# An antibody Fv against ribosomal protein bL21

The starting design is an antibody Fv directed at bL21, a protein of the bacterial large ribosomal subunit. All structures and binding effects described here come from computation, and none has been measured.

Target sequence: MYAVVETGGAQFTVEEGSLIRIQKIDGASGDKVTLDKVLLISDGDKAEVGRPYIERASVEAELVAQDKADKVMTFRYKRRTKSRRTIGHRQAYTELKITRINAPR

Starting design: VH: QVQLQQSGAELMKPGASVKISCKATGYTYTLILAEWVKQRPGHGLEWIGEILPEFNVKHYNEKFKGKATFTADKSSNTAYMQLSSLTSEDSAVYYCARFPLTPGEYAYYWGQGTSVTVSS VL: DIKMTQSPSSMYASLGERVTITCKASQDISNYLNWFQQKPGKSPKTLIYRATSLKDGVPSRFSGSGSGQDYSLTISSLEYEDMGIYYCLQDYGRPLTFGSGTKLEIK

Residues are numbered sequentially along the heavy chain (HC) and light chain (LC), without an antibody numbering scheme.

The Fv sits across several target strands and an adjoining loop. The target's loop residue Arg51 forms salt bridges with HC Glu35 and Glu50 and is surrounded by HC Phe99 and Tyr108 and LC Tyr32, Asp91, Arg94 and Leu96. On the strands, HC Phe55 covers the target's Tyr2, Val4 and Leu40, while HC Val57 meets Ala47. HC His59 and Leu101 make hydrogen bonds involving backbone atoms, to the target's Ala47 and Gln11 respectively.

## CDR-H2 and its neighbours

With arginine in place of HC Glu50, predicted affinity falls sharply. The glutamate pairs with the target's Arg51, and the mutant cannot be placed reliably. Turning an attraction into a repulsion in such a crowded site is the likely cause.

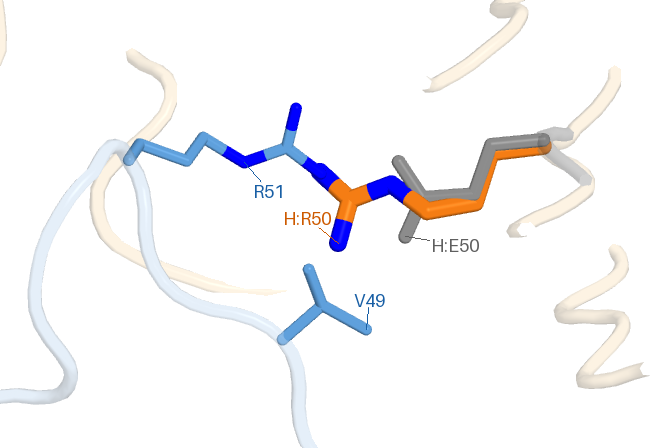
Arginine in place of HC Glu50, overlaid on the earlier pose near target Val49 and Arg51, with the old side chain gray, the new one orange and target residues blue. These views use one predicted model apiece and draw its polar contacts as dashes; a bond that most other predictions lack is treated as absent in the text.

Another mutant has methionine in place of HC Leu33, isoleucine in place of HC Leu52, tyrosine in place of HC Val57 and isoleucine in place of LC Arg50. It scores far below the starting design. The leucines originally rest against the target's Val49, the valine against Ala47, and the arginine just reaches Arg51. No dependable complex emerges, and no single mutation can be blamed.

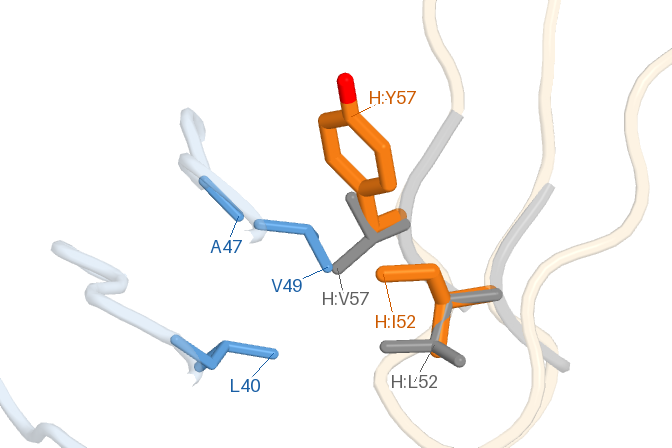
Tyrosine in place of HC Val57 and isoleucine in place of HC Leu52, overlaid on the earlier pose with target Leu40, Ala47 and Val49.

Isoleucine in place of HC Val57 is predicted to be advantageous, and this mutant becomes the running best. The side chain keeps its contact with the target's Ala47 and now reaches Leu40 too. One extra carbon on the same branched shape probably fills a small hydrophobic gap.

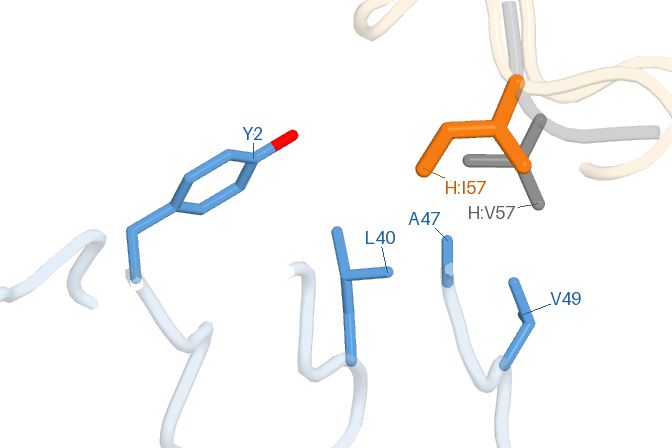
Isoleucine in place of HC Val57, with target Tyr2, Leu40, Ala47 and Val49.

## The heavy-chain loops and the light-chain rim

Valine in place of HC Leu31, proline in place of HC Leu52, isoleucine in place of HC Leu101 and arginine in place of LC Tyr32 are together predicted to be severely damaging. In the running best, these leucines meet the target's Val4, Leu40, Val49 and Pro52, and the tyrosine hydrogen-bonds to Glu55. The mutant's placement is uncertain. Proline could distort CDR-H2 and arginine could repel the target's Arg51, but the effects cannot be separated.

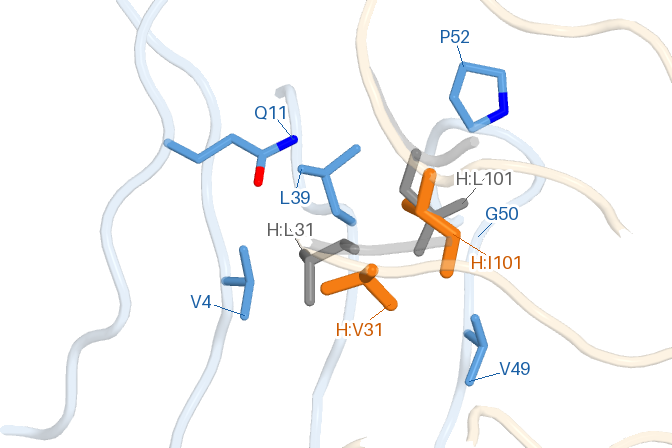
Isoleucine in place of HC Leu101 and valine in place of HC Leu31, with target Val4, Gln11, Leu39, Val49, Gly50 and Pro52.

Serine in place of HC Glu105, serine in place of LC Thr52, tyrosine in place of LC Arg94 and phenylalanine in place of LC Leu96 give a mutant that is superior by the score. All four carry forward. LC Arg94 has a salt bridge to the target's Glu48 but also lies near the like charge of Arg51, whereas the tyrosine only brushes Val49 and Arg51. LC Phe96 lies against Arg51 as the leucine did, and neither serine holds a contact. Less repulsion and an aromatic face beside the arginine could explain the gain, though neither is tested alone.

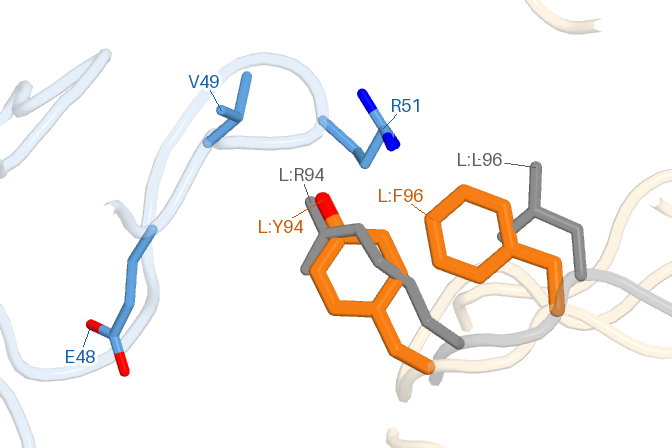
Tyrosine in place of LC Arg94 and phenylalanine in place of LC Leu96, with target Glu48, Val49 and Arg51.

On its own, arginine in place of LC Tyr32 scores below the running best. The tyrosine spans the target's Arg51 and Glu55. The arginine gives up Glu55 and brings a positive charge next to Arg51, which probably outweighs the contacts gained elsewhere. LC Asp91 also parts from Arg51, and HC Phe99 and Leu101 from the target's Pro52.

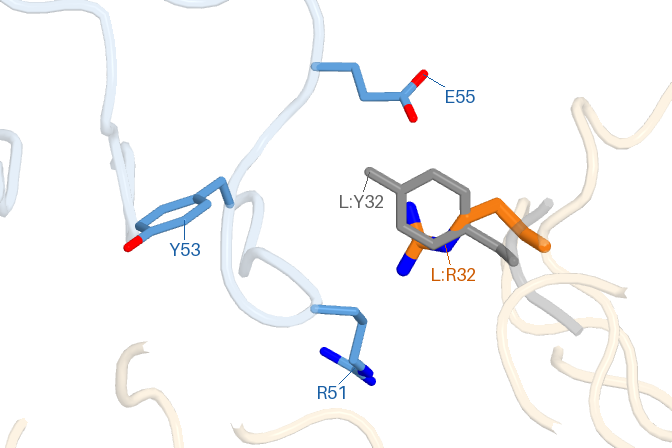
Arginine in place of LC Tyr32, with target Arg51, Tyr53 and Glu55.

## The hydrophobic patch on the strands

Predicted affinity falls with proline in place of HC Phe55. The aromatic ring covers the target's Tyr2, Val4 and Leu40, while proline only grazes Tyr2, Ser42 and Ala47 and seems too small for the patch. HC Ile57 also loses Leu40, and the hydrogen bond from HC His59 to the Ala47 backbone disappears.

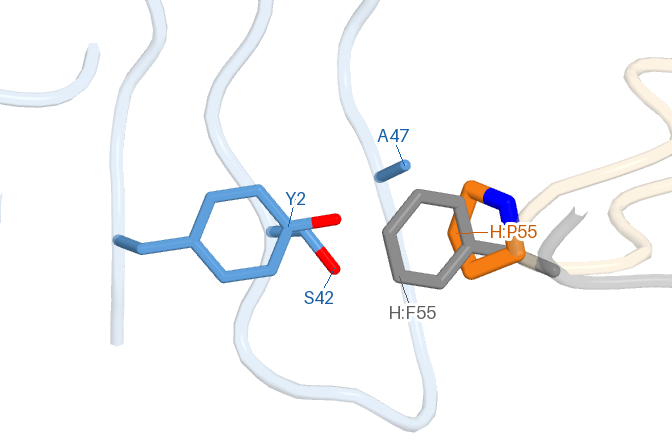
Proline in place of HC Phe55, with the old binder overlaid on the new pose beside target Tyr2, Ser42 and Ala47.

A mutant with arginine in place of HC Phe55, tyrosine in place of HC Ile57, aspartate in place of HC Leu101 and leucine in place of LC Asp91 is far inferior by the score. It yields no trustworthy binding geometry. Charges replace side chains that cover nonpolar target surface, and an acid beside the target's Arg51 is removed. Any of these mutations might contribute.

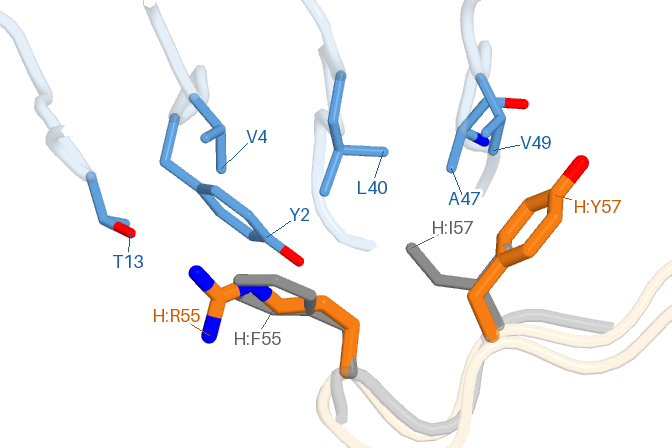
Arginine in place of HC Phe55 and tyrosine in place of HC Ile57, overlaid on the earlier pose with target Tyr2, Val4, Thr13, Leu40, Ala47 and Val49.

The combination of threonine in place of HC Leu31, valine in place of HC Phe55, leucine in place of HC Ile57 and lysine in place of LC Arg50 is predicted to be damaging. The valine meets the target's Ser42 and Ala47 instead of the hydrophobic patch, and the leucine keeps Ala47 but misses Leu40. The threonine loses a marginal contact, the lysine keeps one, and the HC His59 hydrogen bond is absent. New CDR-H3 contacts apparently do not compensate.

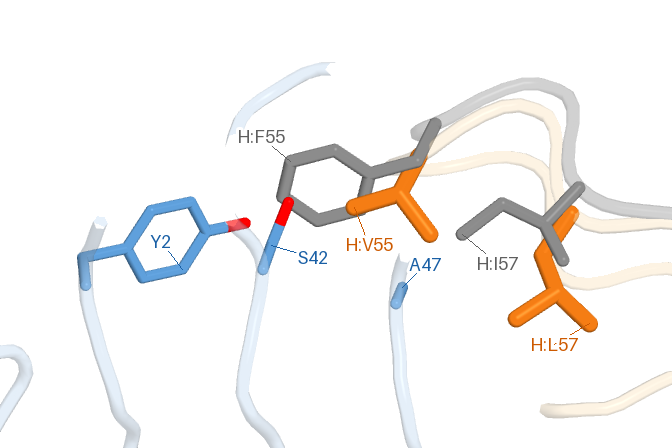
Valine in place of HC Phe55 and leucine in place of HC Ile57, with the old binder overlaid on the new pose beside target Tyr2, Ser42 and Ala47.

Phenylalanine in place of HC Ile57 scores far below the running best. Although larger, it retains only the target's Ala47 and loses Leu40. HC His59 again loses its hydrogen bond, and HC Leu101 leaves the target's Pro52. The ring is probably too bulky for the space that isoleucine fills.

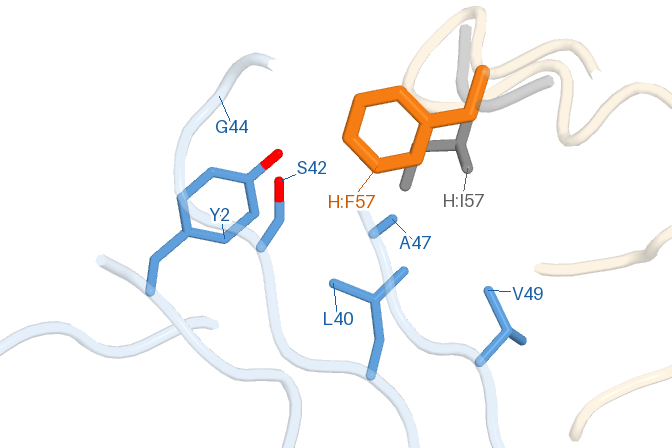
Phenylalanine in place of HC Ile57, with target Tyr2, Leu40, Ser42, Gly44, Ala47 and Val49.

With threonine in place of HC Leu33, arginine in place of HC Ile57, phenylalanine in place of LC Arg50 and aspartate in place of LC Tyr94, predicted affinity falls. The Fv shifts on the target. The new phenylalanine gains the target's Pro52 and Tyr53, but the threonine only skims Val49 and Arg51, the arginine leaves Leu40, and the aspartate holds no contact. HC Phe55 slides off Tyr2 and Val4, and the HC His59 hydrogen bond is lost. The weaker hold on the strands may account for the result.

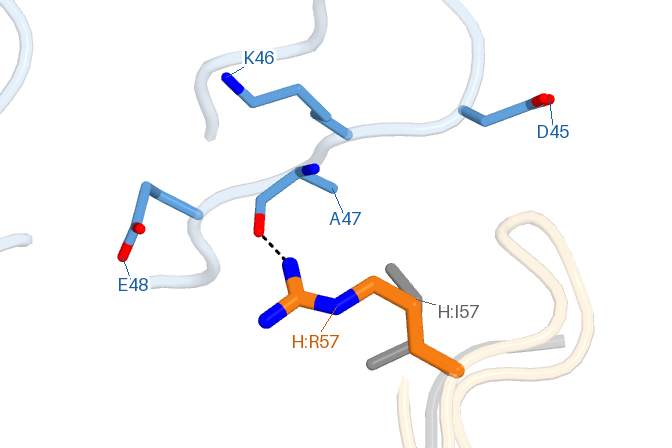
Arginine in place of HC Ile57, with the old binder overlaid on the new pose beside target Asp45, Lys46, Ala47 and Glu48.

## CDR-H3 and the edges of the site

Glycine in place of HC Thr102 scores above the running best and is carried forward. Threonine lightly touches the target's Gln11, and glycine is similarly marginal near Glu6 and Gln11. Elsewhere, LC Tyr94 gains a hydrogen bond to the target's Arg51. Glycine may let the loop settle more easily, but the local contacts do not explain the gain.

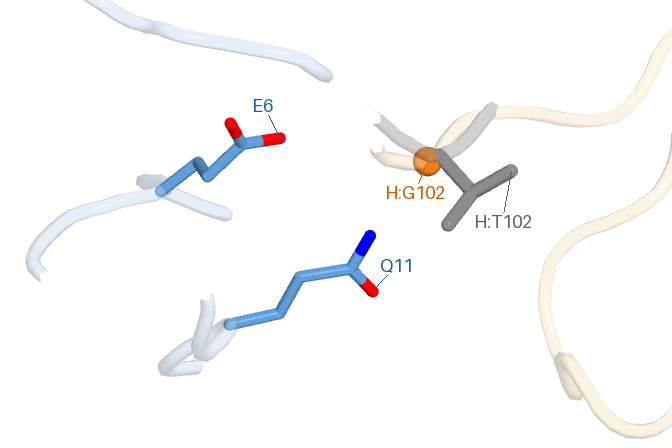
Glycine in place of HC Thr102, with target Glu6 and Gln11.

Threonine in place of LC Ser52, restoring the original residue, is predicted to be tolerated, and the running best keeps serine. Neither residue engages the target, so this position probably contributed little to the earlier gain.

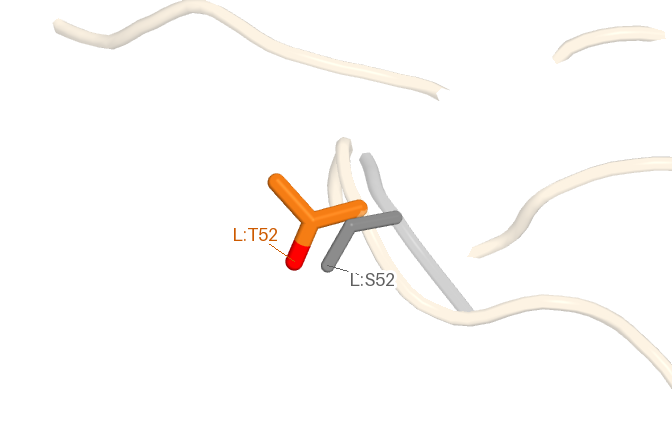
Threonine in place of LC Ser52, with no target residue close enough to draw.

Alanine in place of HC Tyr106 leaves predicted affinity about level, and tyrosine stays. The ring's contact with the target's Pro52 vanishes, while HC Thr30 gains a hydrogen bond to the target's Gln11. The lost contact is presumably either minor or offset.

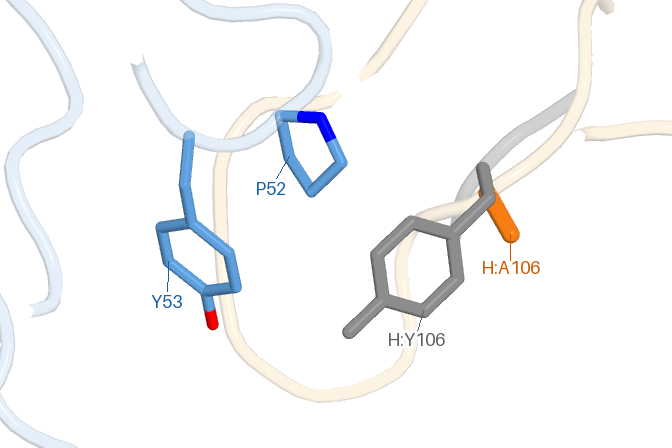
Alanine in place of HC Tyr106, with target Pro52 and Tyr53.

Glycine in place of LC Tyr94 scores about the same as the running best and is not adopted. The hydrogen bond to the target's Arg51 goes, and HC Leu52 gains contact with the target's Val49. That bond therefore looks dispensable. Any earlier benefit at this position may owe more to removing arginine than to adding tyrosine.

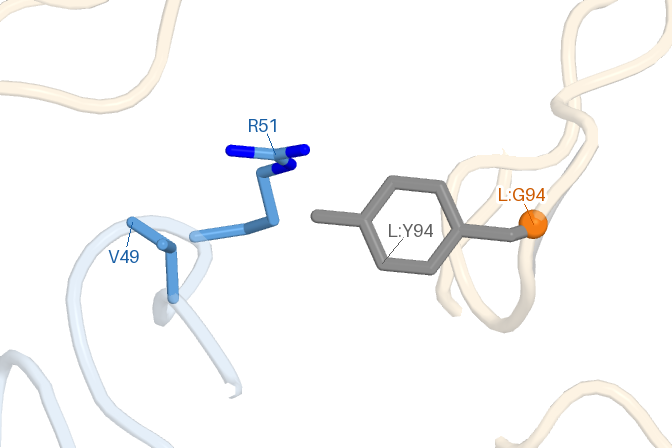
Glycine in place of LC Tyr94, with target Val49 and Arg51.

Isoleucine in place of HC Leu31, leucine in place of HC His59, proline in place of LC Arg50 and aspartate in place of LC Tyr92 make predicted affinity fall steeply. The mutant has no credible docked position. Of the replaced residues, only the histidine has a firm contact, its hydrogen bond to the target's Ala47 backbone. Leucine's side chain cannot make that bond, though the other mutations may matter as much.

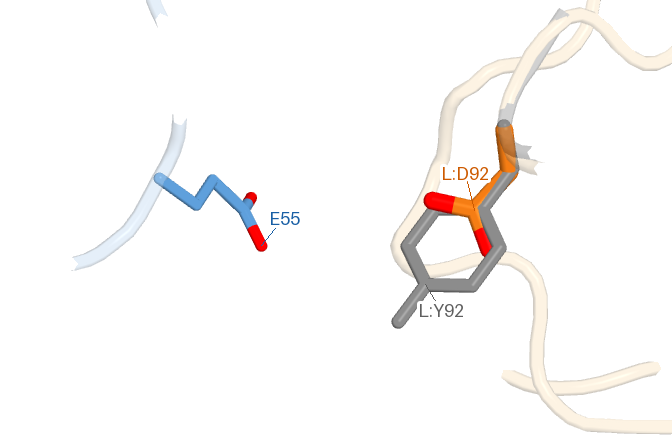
Aspartate in place of LC Tyr92, overlaid on the earlier pose near target Glu55.

## The interface as a whole

The best design overall carries HC Ile57, Gly102 and Ser105 with LC Ser52, Tyr94 and Phe96. It scores far above the start, and its interface is modelled with confidence.

Its sequence: VH: QVQLQQSGAELMKPGASVKISCKATGYTYTLILAEWVKQRPGHGLEWIGEILPEFNIKHYNEKFKGKATFTADKSSNTAYMQLSSLTSEDSAVYYCARFPLGPGSYAYYWGQGTSVTVSS VL: DIKMTQSPSSMYASLGERVTITCKASQDISNYLNWFQQKPGKSPKTLIYRASSLKDGVPSRFSGSGSGQDYSLTISSLEYEDMGIYYCLQDYGYPFTFGSGTKLEIK

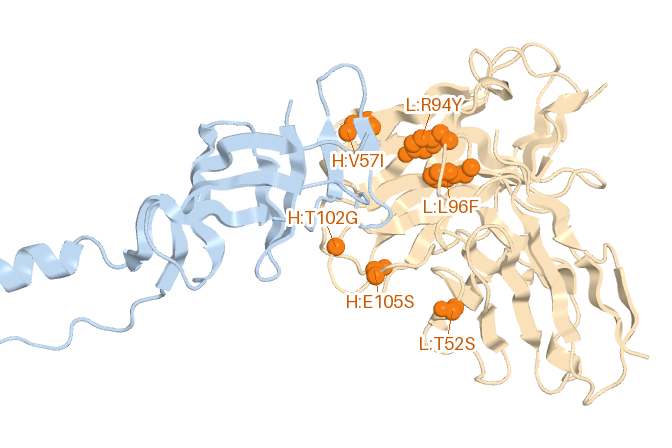
The whole final complex, with the target pale blue, the binder pale orange and side chains that differ from the start as orange spheres.

Around the target's Arg51, the predictions favor acidic and aromatic side chains: HC Glu35, Glu50 and Phe99, with LC Tyr32, Asp91 and Phe96. Among these, single mutations test only HC Glu50 and LC Tyr32, and both argue against adding positive charge.

On the strands, they favor a broad hydrophobic ring at HC 55, covering the target's Tyr2, Val4, Thr13 and Leu40, and isoleucine at HC 57, reaching Leu40 and Ala47. HC Leu33 and Leu101 supply aliphatic cover for the target's Val49. The HC His59 hydrogen bond looks worth keeping, since its loss repeatedly accompanies lower scores, although it is never isolated.

Glycine is favored at HC 102, while HC 106, LC 52 and LC 94 each tolerate the substitution tested singly. The predictions advise against small residues at HC 55, aromatic bulk at HC 57 and arginine close to the target's Arg51.